A nanobody against Cas2, edit by edit

The target was the bacterial CRISPR-associated endoribonuclease Cas2.

Target sequence: MWMLVMFDLPVLEKAERKAASAFRNTLLDLGFEMSQFSVYLRFCTSQAQLDTLCKSVEQCLPEGGKVHVLQFTDKQYERTITYQGKSRQPSKKAPDQFDLF

Starting nanobody, numbered sequentially along the chain: EVQLVESGGGVVQPGRSLRLSCAASGFKLKWFDMHWVRQAPGKGLEWIGNIDYRGTTNYNPSLKSLVTISRDDSTNTLYLQMNSLRAEDTAIYYCARALYYDPDDPSDIEYDSWGKGTLVTVSS

Backbone model:
Amino acid sequence: MWMLVMFDLPVLEKAERKAASAFRNTLLDLGFEMSQFSVYLRFCTSQAQLDTLCKSVEQCLPEGGKVHVLQFTDKQYERTITYQGKSRQPSKKAPDQFDLF
Amino acid sequence: EVQLVESGGGVVQPGRSLRLSCAASGFKLKWFDMHWVRQAPGKGLEWIGNIDYRGTTNYNPSLKSLVTISRDDSTNTLYLQMNSLRAEDTAIYYCARALYYDPDDPSDIEYDSWGKGTLVTVSS
């Protein structure tokens, strides 16, 4: 199963930029990978791991902005369609567990 | 555990070039804002430059023509190319992972991981 975190955080003030950077770095250290700007994906081995990660994300939320946490099956993830410009990219597959770290 | 290990330092003659390496483990280097910093004997830390997760580089204006930062995502390795080395380039060179960096105010940098450093000595 897959967890997607996407966010739109305020960045006008220095304190806001610092908080947004800290949140992003925390997601990466929790094992998320950047899919695109402000969109982060993580493979979860179980619902229990996903629930634990969701609590961890909640504990590091910045004060402002909006954060979505989405959940997907492996089938739904593998059906992702990706474009680079007008060119369709190869289909995604679930990562090898060795690639999580 | 997040680890950064610099290598490629040593004694070089003035006017020569040198490439330093920083091997990262415990994280994927390409997703973080990575910096090179040096400390000359008896002096404070001097920022050299960075490469961010998008591949954008920024450099200390006094060093901009002399240095190039790059990375190799397949080997998870950060590089610093230094050209036309002078005696004042003698320093311990560190790679560091930034928690926060403002390109409009380079004095406002916070780092969350440092390497042990590699010594570069420029002498004839």
């Amino acid at each position: 199963m897959w967890m997607l975190v996407m966010f739109d955080l305020p960045v006008l003030e220095k304190a806001e930029r610092k908080a947004a950077s800290a949140f992003r770095n925390t997601l990466l250290d929790l094992g998320f990978e950047m899919s695109q700007f402000s969109v982060y994906l993580r493979f979860c081995t179980s619902q229990a791991q996903l629930d634990t990660l969701c609590k961890s994300v909640e504990q590091c939320l910045p004060e402002g902005g909006k954060v979505h946490v989405l959940q997907f099956t492996d089938k739904q993830y593998e059906r992702t369609i990706t474009y680079q410009g007008k060119s369709r990219q190869p289909s995604k597959k679930a990562p090898d567990q060795f690639d999580l770290f | 555990e997040v680890q950064l290990v610099e290598s490629g330092g040593g004694v070089v003659q003035p006017g020569r070039s040198l490439r330093l390496s920083c091997a990262a483990s415990g994280f994927k280097l390409k997703w973080f804002d990575m910096h090179w910093v040096r400390q000359a004997p008896g002096k404070g830390l001097e920022w050299i430059g960075n490469i961010d997760y998008r591949g954008t580089t920024n450099y200390n204006p006094s060093l901009k023509s002399l240095v190039t930062i790059s990375r190799d995502d397949s080997t998870n390795t950060l590089y610093l190319q230094m050209n036309s080395l002078r005696a004042e380039d003698t320093a311990i060179y560190y790679c560091a992972r930034a928690l926060y960096y403002d390109p409009d105010d380079p004095s406002d940098i916070e780092y969350d991981s440092w390497g042990k450093g590699t010594l570069v000595t420029v002498s004839s």

All structures and binding effects here are model predictions, and experiments might show something different.

The first step applied L99V/Y100L to the starting design, and the predicted effect was weaker binding. Both positions lay in the binder's third antigen-binding loop, CDR3, where a leucine was shortened and an aromatic ring gave way to an aliphatic side chain. Neither design could be placed reliably on the target, so no contact explained the decline. The starting design remained the current lead.

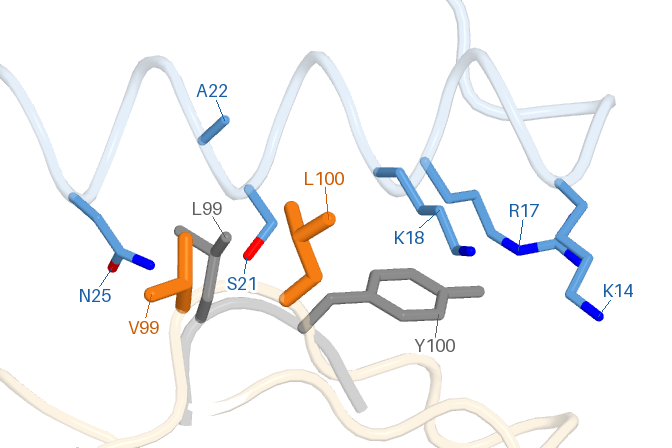
The L99V/Y100L edits, with old side chains in gray, new ones in orange, and target residues including Lys18, Ser21 and Asn25 in blue. Dashes in these pictures mark polar contacts in a single prediction; only those that persist from model to model count as bonds in the text.

In the model, the next step, W31L/Y100E, appeared to leave the nanobody worse at binding the target. It removed aromatic side chains from CDR1 and CDR3 and put a negative charge at position 100. Again there was no dependable picture of the complex, and the cost could not be assigned to either edit. Both were dropped.

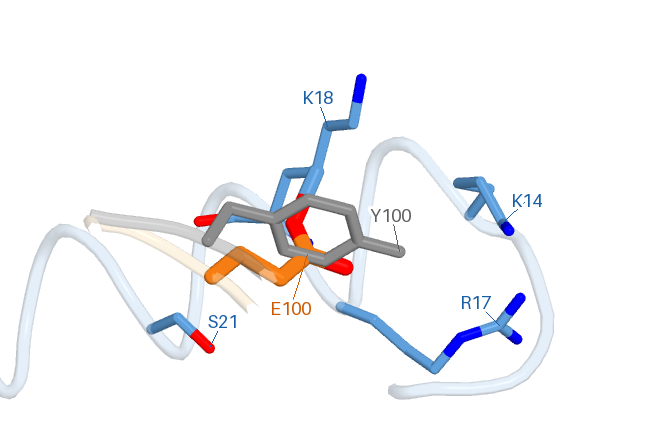
The Y100E edit with target residues Lys14, Arg17, Lys18 and Ser21.

With W31S alone, predicted binding stayed about where it was. The complex did, however, take on a definite arrangement, in which the binder's Ser31 made a backbone hydrogen bond with target Arg24 and rested against target Leu28. The large indole ring thus seemed dispensable in this background, but its removal brought no clear gain, and the edit was not kept.

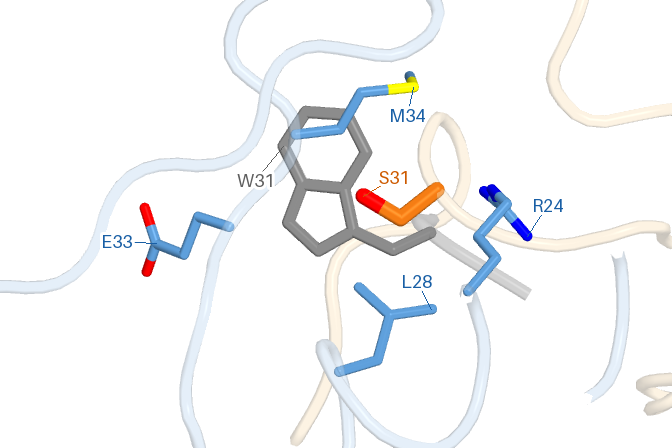
The W31S edit with target residues Arg24, Leu28, Glu33 and Met34.

For W31Y/F32K, the model predicted improved binding to the target. Where the starting design had lacked a settled position, the binder's Tyr31 now formed a backbone hydrogen bond with target Arg24 and lay against Leu28, Glu33 and Met34, spanning a helix and a strand of the target. Beside it, Lys32 hydrogen-bonded to target Asn25, which a phenylalanine side chain could not have done. A flexible polar residue plausibly suited this spot better than a hydrophobic ring, although this step alone did not separate the edits. The double variant became the current lead.

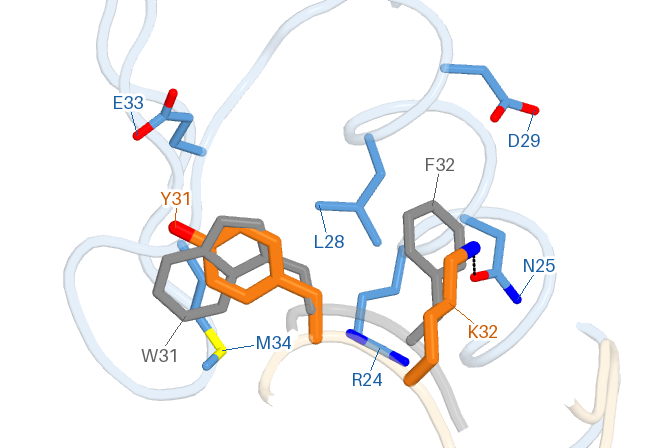
The W31Y/F32K edits with target residues Arg24, Asn25, Leu28, Asp29, Glu33 and Met34.

The expected effect of D102N, made on this new lead, was much weaker binding. Asp102 in CDR3 had lain against target Arg17 and formed a salt bridge with it, whereas the variant could no longer be placed with confidence. Asparagine has nearly the size and shape of aspartate but lacks its charge, so the result suggested that the negative charge itself mattered in this design. Asp102 was retained.

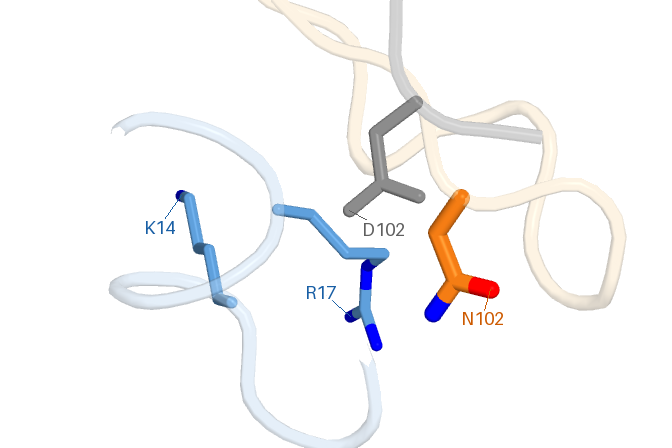
The D102N edit with target residues Lys14 and Arg17.

As modelled, Y53F/Y100N appeared to make the nanobody a poorer binder. In CDR2, Phe53 kept the contacts that Tyr53 had made with target Arg24, Met34 and Phe37. In CDR3, Tyr100 had covered target Lys18 and Ser21, while the smaller Asn100 reached only Lys18. The reduced packing made position 100 the more probable source of the loss, since a broad ring can lie along a helix surface in a way that a short amide cannot. The current lead was unchanged.

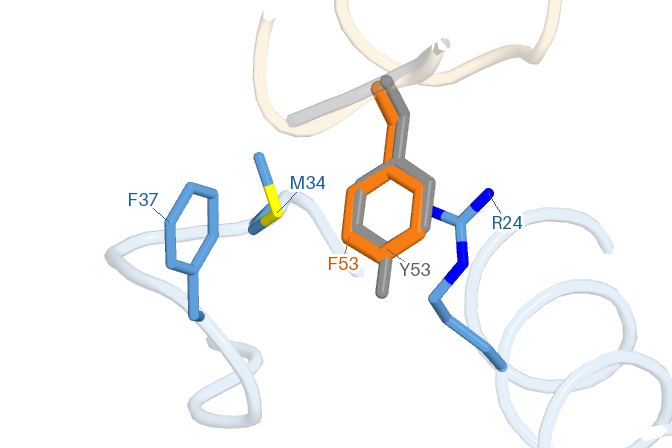
The Y53F edit with target residues Arg24, Met34 and Phe37.

With D102M/D105A, predicted binding went down sharply. The binder's Asp102 had paired with target Arg17, and its Asp105 with target Lys14. Neither methionine nor alanine can form a salt bridge, and no reliable complex emerged. The result agreed with the idea that this basic stretch of the target favored acidic partners. It said little about Asp105 itself, because neutralizing Asp102 alone had already been very costly. The pair was set aside.

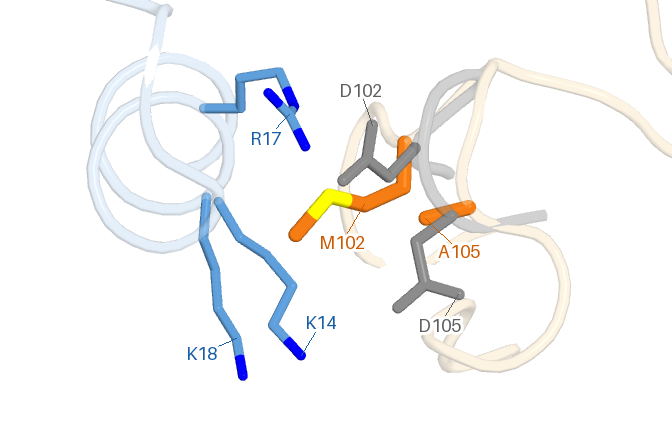
The D102M/D105A edits with target residues Lys14, Arg17 and Lys18.

The model's prediction for Y53E was severely impaired binding. The binder's Tyr53 had nestled against target Arg24, Met34 and Phe37, and with glutamate there the position of the nanobody became uncertain. An acid might seem a natural partner for the arginine, but methionine and phenylalanine offer little to repay a carboxylate for the water it must shed. An aromatic ring, which can lie against all of these side chains, was apparently the better match, and tyrosine stayed.

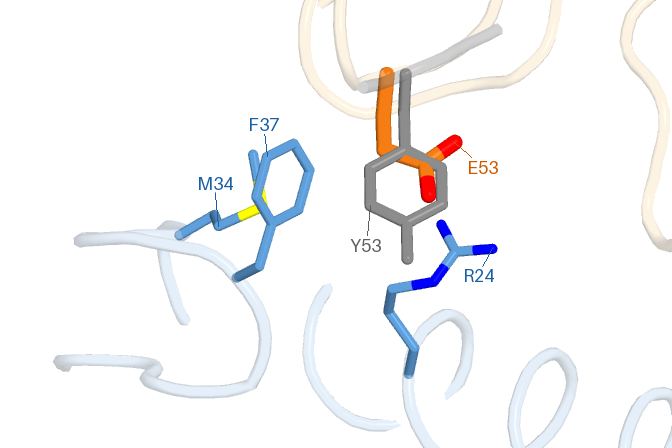
The Y53E edit with target residues Arg24, Met34 and Phe37.

The next step was Y53Q/L99Y, and its predicted effect was far weaker binding. Glutamine removed the ring that had faced target Arg24, Met34 and Phe37. Tyrosine added bulk at binder position 99, where leucine had taken part in a backbone hydrogen bond with target Asn25. Lost packing or crowding at that close approach could each have been responsible, but the variant gave no trustworthy structure with which to decide. Neither edit was carried forward.

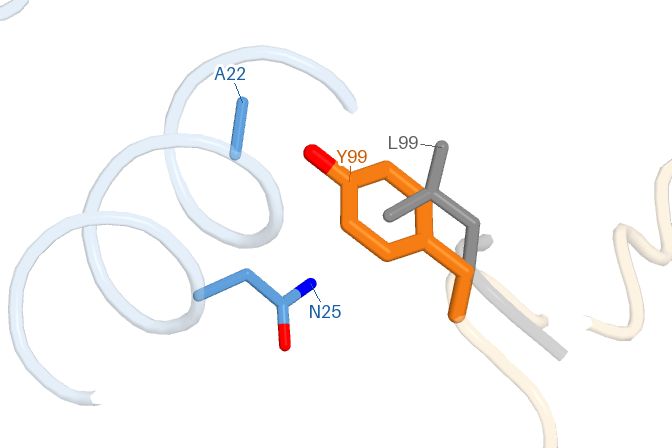
The L99Y edit with target residues Ala22 and Asn25.

In the model, Y53D appeared to leave the nanobody much worse at binding. As with glutamate, the packing of binder Tyr53 against target Arg24, Met34 and Phe37 gave way to an ill-defined complex. Acids of both lengths had now fared badly, which suggested that the trouble lay in exchanging a ring for a charged group, whatever its reach. The edit was discarded.

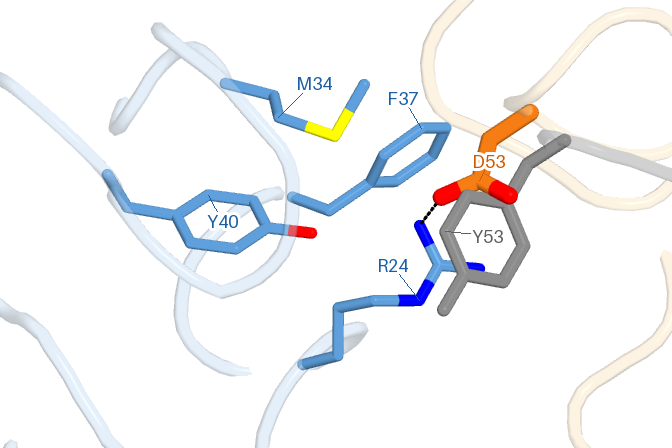
The Y53D edit with target residues Arg24, Met34, Phe37 and Tyr40.

With Y53L/Y100W, computed binding fell steeply. The binder's Tyr53 had rested on the patch around target Met34, and its Tyr100 on target Lys18 and Ser21, but the new side chains could not be located reliably on the target. Both replacements were hydrophobic, so that property alone was evidently not enough. Leucine lacks a flat aromatic face and tryptophan needs more room than tyrosine, and either difference might have mattered. The current lead stood.

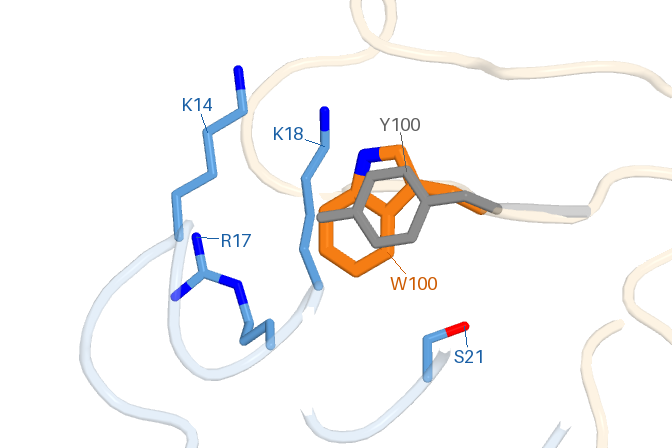
The Y100W edit with target residues Lys14, Arg17, Lys18 and Ser21.

For Y31F/R54N, the model predicted greatly impaired binding. In the current lead, Tyr31 had contacted target Arg24, Leu28, Glu33 and Met34, and Arg54 in CDR2 had leaned on target Phe37. The variant had no well-defined binding mode. Since even serine had been tolerated at position 31 in the starting design, the loss of the long arginine against the target's ring was a plausible cause, though a role for the tyrosine hydroxyl could not be excluded. Both edits were dropped.

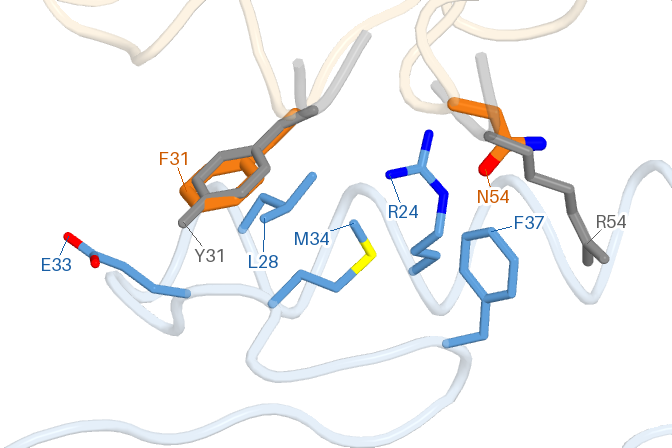
The Y31F/R54N edits with target residues Arg24, Leu28, Glu33, Met34 and Phe37.

The computed effect of Y31W/Y100L was that binding became much weaker. This step restored the original tryptophan at binder position 31, where tyrosine had lain against target Leu28, Glu33 and Met34, and replaced the ring at position 100 that had covered target Lys18 and Ser21. The resulting complex was too uncertain to show which change did the harm, and the current lead was kept.

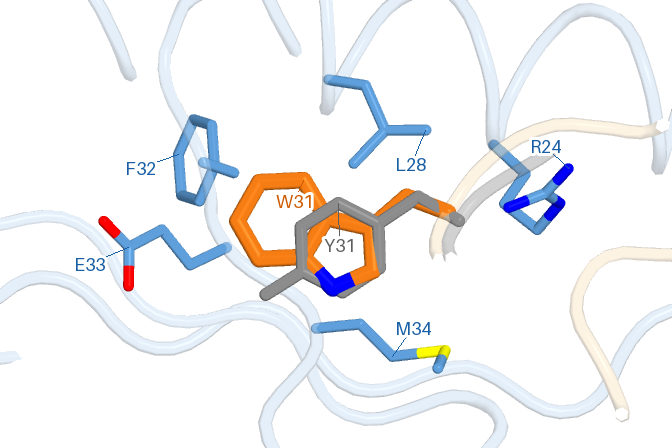
The Y31W edit of the Y31W/Y100L pair, with target residues including Arg24, Leu28, Glu33 and Met34.

Modelled on its own, Y31W appeared to leave the nanobody no better or worse at binding. Trp31 reproduced the backbone hydrogen bond to target Arg24 and the packing against Leu28, Glu33 and Met34, although a salt bridge between binder Lys28 and target Glu33 disappeared. Tyr31 stayed in the current lead, but the comparison clarified earlier steps. The large loss in the preceding step could now be traced to Y100L, at least alongside Trp31. Moreover, this variant differed from the starting design only by F32K, so that edit seemed sufficient for the gain seen with W31Y/F32K.

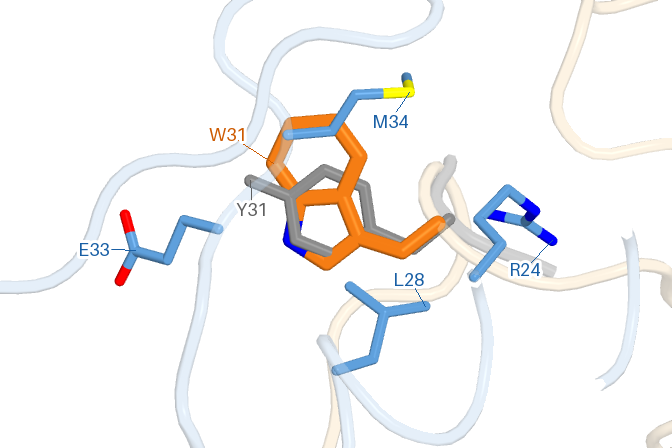
The single Y31W edit with target residues Arg24, Leu28, Glu33 and Met34.

With L99E/E110A, predicted binding dropped a long way. The binder's Glu110 had formed a salt bridge with target Lys18, which alanine could not maintain, and Leu99 had been the site of the backbone hydrogen bond to target Asn25. No dependable arrangement was found for the variant. Its net charge was unchanged, which suggested that the placement of acids in CDR3 mattered beyond their total, though the separate costs of the edits were unknown. Neither was adopted.

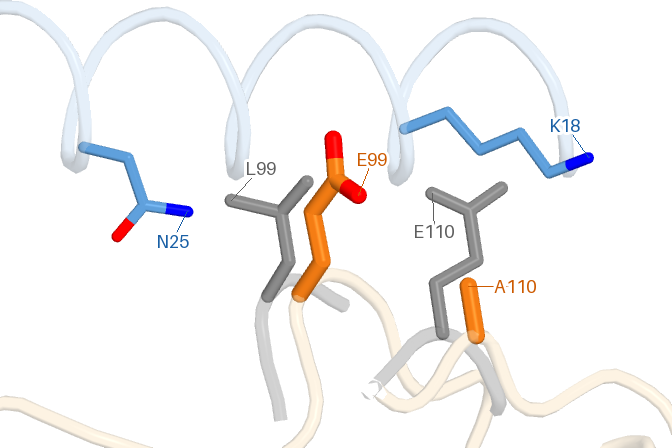
The L99E/E110A edits with target residues Lys18 and Asn25.

The model's prediction for K32R/E110D was improved binding. Arg32 kept the hydrogen bond that lysine had made with target Asn25, and it added packing against Leu28 and a salt bridge with Asp29. The longer reach and broad guanidinium group of arginine probably let it engage these neighbors on the target helix together. The shorter Asp110, in contrast, only grazed target Lys18, with which glutamate had formed a salt bridge.

Contacts also shifted elsewhere in CDR3. Leu99 gained a backbone hydrogen bond to target Ser21 and packing against Asn25, while Tyr100 exchanged its contact with target Ser21 for one with Arg17. The salt bridges from binder Asp104 to target Arg17 and from binder Asp105 to target Lys14 were lost. Arg32 offered the most direct explanation for the gain, but no variant isolated it. Both edits passed into the current lead.

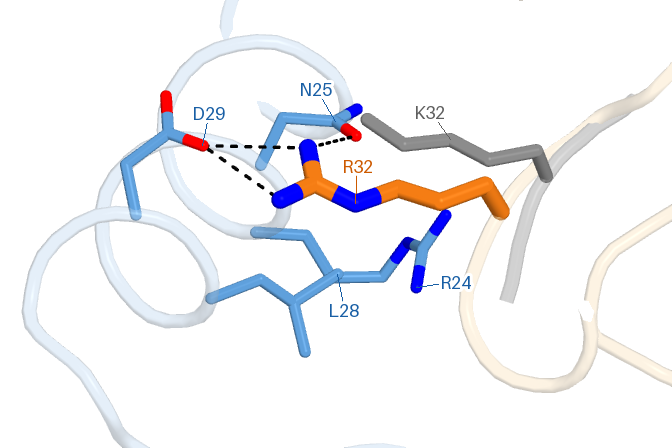
The K32R edit with target residues Arg24, Asn25, Leu28 and Asp29.

The next step made Y53F alone, and binding was predicted to be neither stronger nor weaker. Like tyrosine, the binder's Phe53 lay against target Arg24, Met34 and Phe37, implying that the ring did the work and the hydroxyl added little. This also supported Y100N as the cause of the earlier loss with Y53F/Y100N, although the background had since changed. The current lead kept Tyr53.

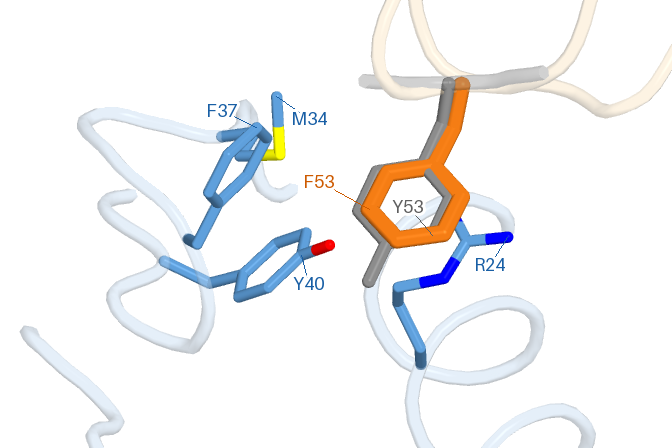
The Y53F edit with target residues Arg24, Met34, Phe37 and Tyr40.

In the model, L99I appeared to leave the nanobody better at binding the target. Ile99 made the same backbone hydrogen bonds to target Ser21 and Asn25 as leucine had, and likewise packed against Asn25, so its own contacts did not explain the gain. Elsewhere, binder Arg97 gained a salt bridge with target Asp29, and binder Asp110 gained one with target Lys18. Less favorably, binder Asp112 came close to the like charge of target Asp29. Isoleucine branches nearer the backbone than leucine does, and it may have nudged the loop into a shape with better charge pairing overall. The variant became the current lead.

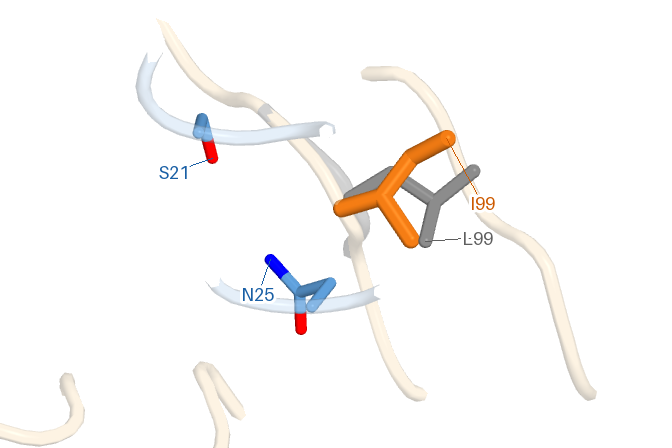
The L99I edit with target residues Ser21 and Asn25.

With Y53A/D110G, predicted binding went down by a large margin. The binder's Ala53 only brushed target Arg24 and Met34 and no longer reached Phe37, while Gly110 made no lasting contact in place of the salt bridge to target Lys18. Salt bridges reappeared from binder Asp102 to target Arg17 and from binder Asp105 to target Lys14, but they did not make up the difference. The loss fitted every other removal of the ring at position 53, although the missing charge and added flexibility at position 110 may also have contributed. The edits were rejected.

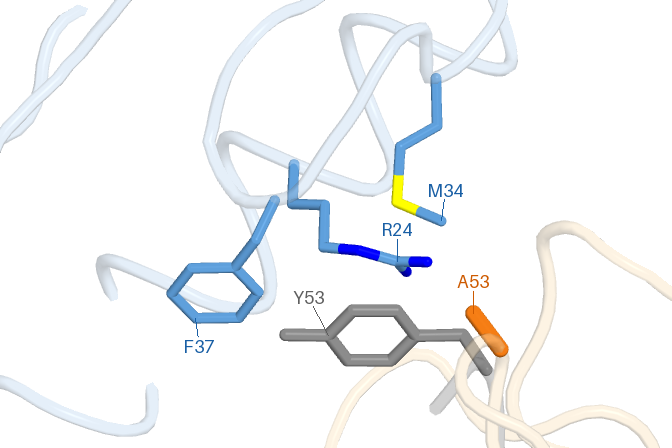
The Y53A edit with target residues Arg24, Met34 and Phe37.

The best design overall was therefore the one reached with L99I. It carried W31Y/F32R/L99I/E110D relative to the starting nanobody, was predicted to bind far better, and had a confidently modelled interface.

Final sequence: EVQLVESGGGVVQPGRSLRLSCAASGFKLKYRDMHWVRQAPGKGLEWIGNIDYRGTTNYNPSLKSLVTISRDDSTNTLYLQMNSLRAEDTAIYYCARAIYYDPDDPSDIDYDSWGKGTLVTVSS

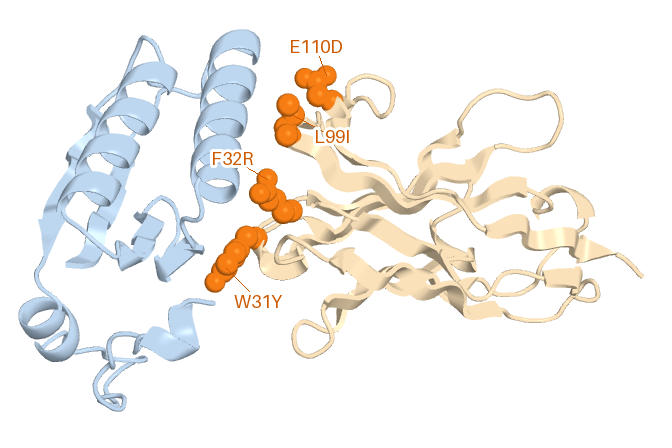
The whole final complex, with the target in pale blue, the binder in pale orange and the side chains that differ from the start as orange spheres.

Taken together, the predictions favored a binder that matched neighboring patches of Cas2 with different chemistry. Against target Arg24, Met34 and Phe37, they favored an aromatic ring at binder position 53, either tyrosine or phenylalanine, accompanied by binder Arg54 on target Phe37 and binder Asp33 paired with target Arg24. Around target Asn25, Leu28 and Asp29, they favored a long, positively charged hydrogen-bond donor at binder position 32, arginine in the best design, with binder Arg97 also engaging Asp29. Position 31 accepted tyrosine or tryptophan, and nearby binder Lys28 paired with target Glu33. At position 99, where backbone hydrogen bonds tied CDR3 to target Ser21 and Asn25, isoleucine was preferred to leucine.

Along the basic stretch of target Lys14, Arg17 and Lys18, the predictions favored tyrosine at binder position 100 together with acidic side chains in CDR3. Asp108 and Asp110 supplied the salt bridges in the best design, while Asp102 had been important in an earlier lead, so the pairings could shift as the loop changed. The clearest changes to avoid were replacing the ring at position 53 with a nonaromatic residue, exchanging Tyr100 for a smaller one, and neutralizing Asp102. Shortening Arg54, removing the acid at 105 or 110, and placing tyrosine or glutamate at 99 or tryptophan at 100 also accompanied large predicted losses, but only in paired edits, so the case against each was less certain.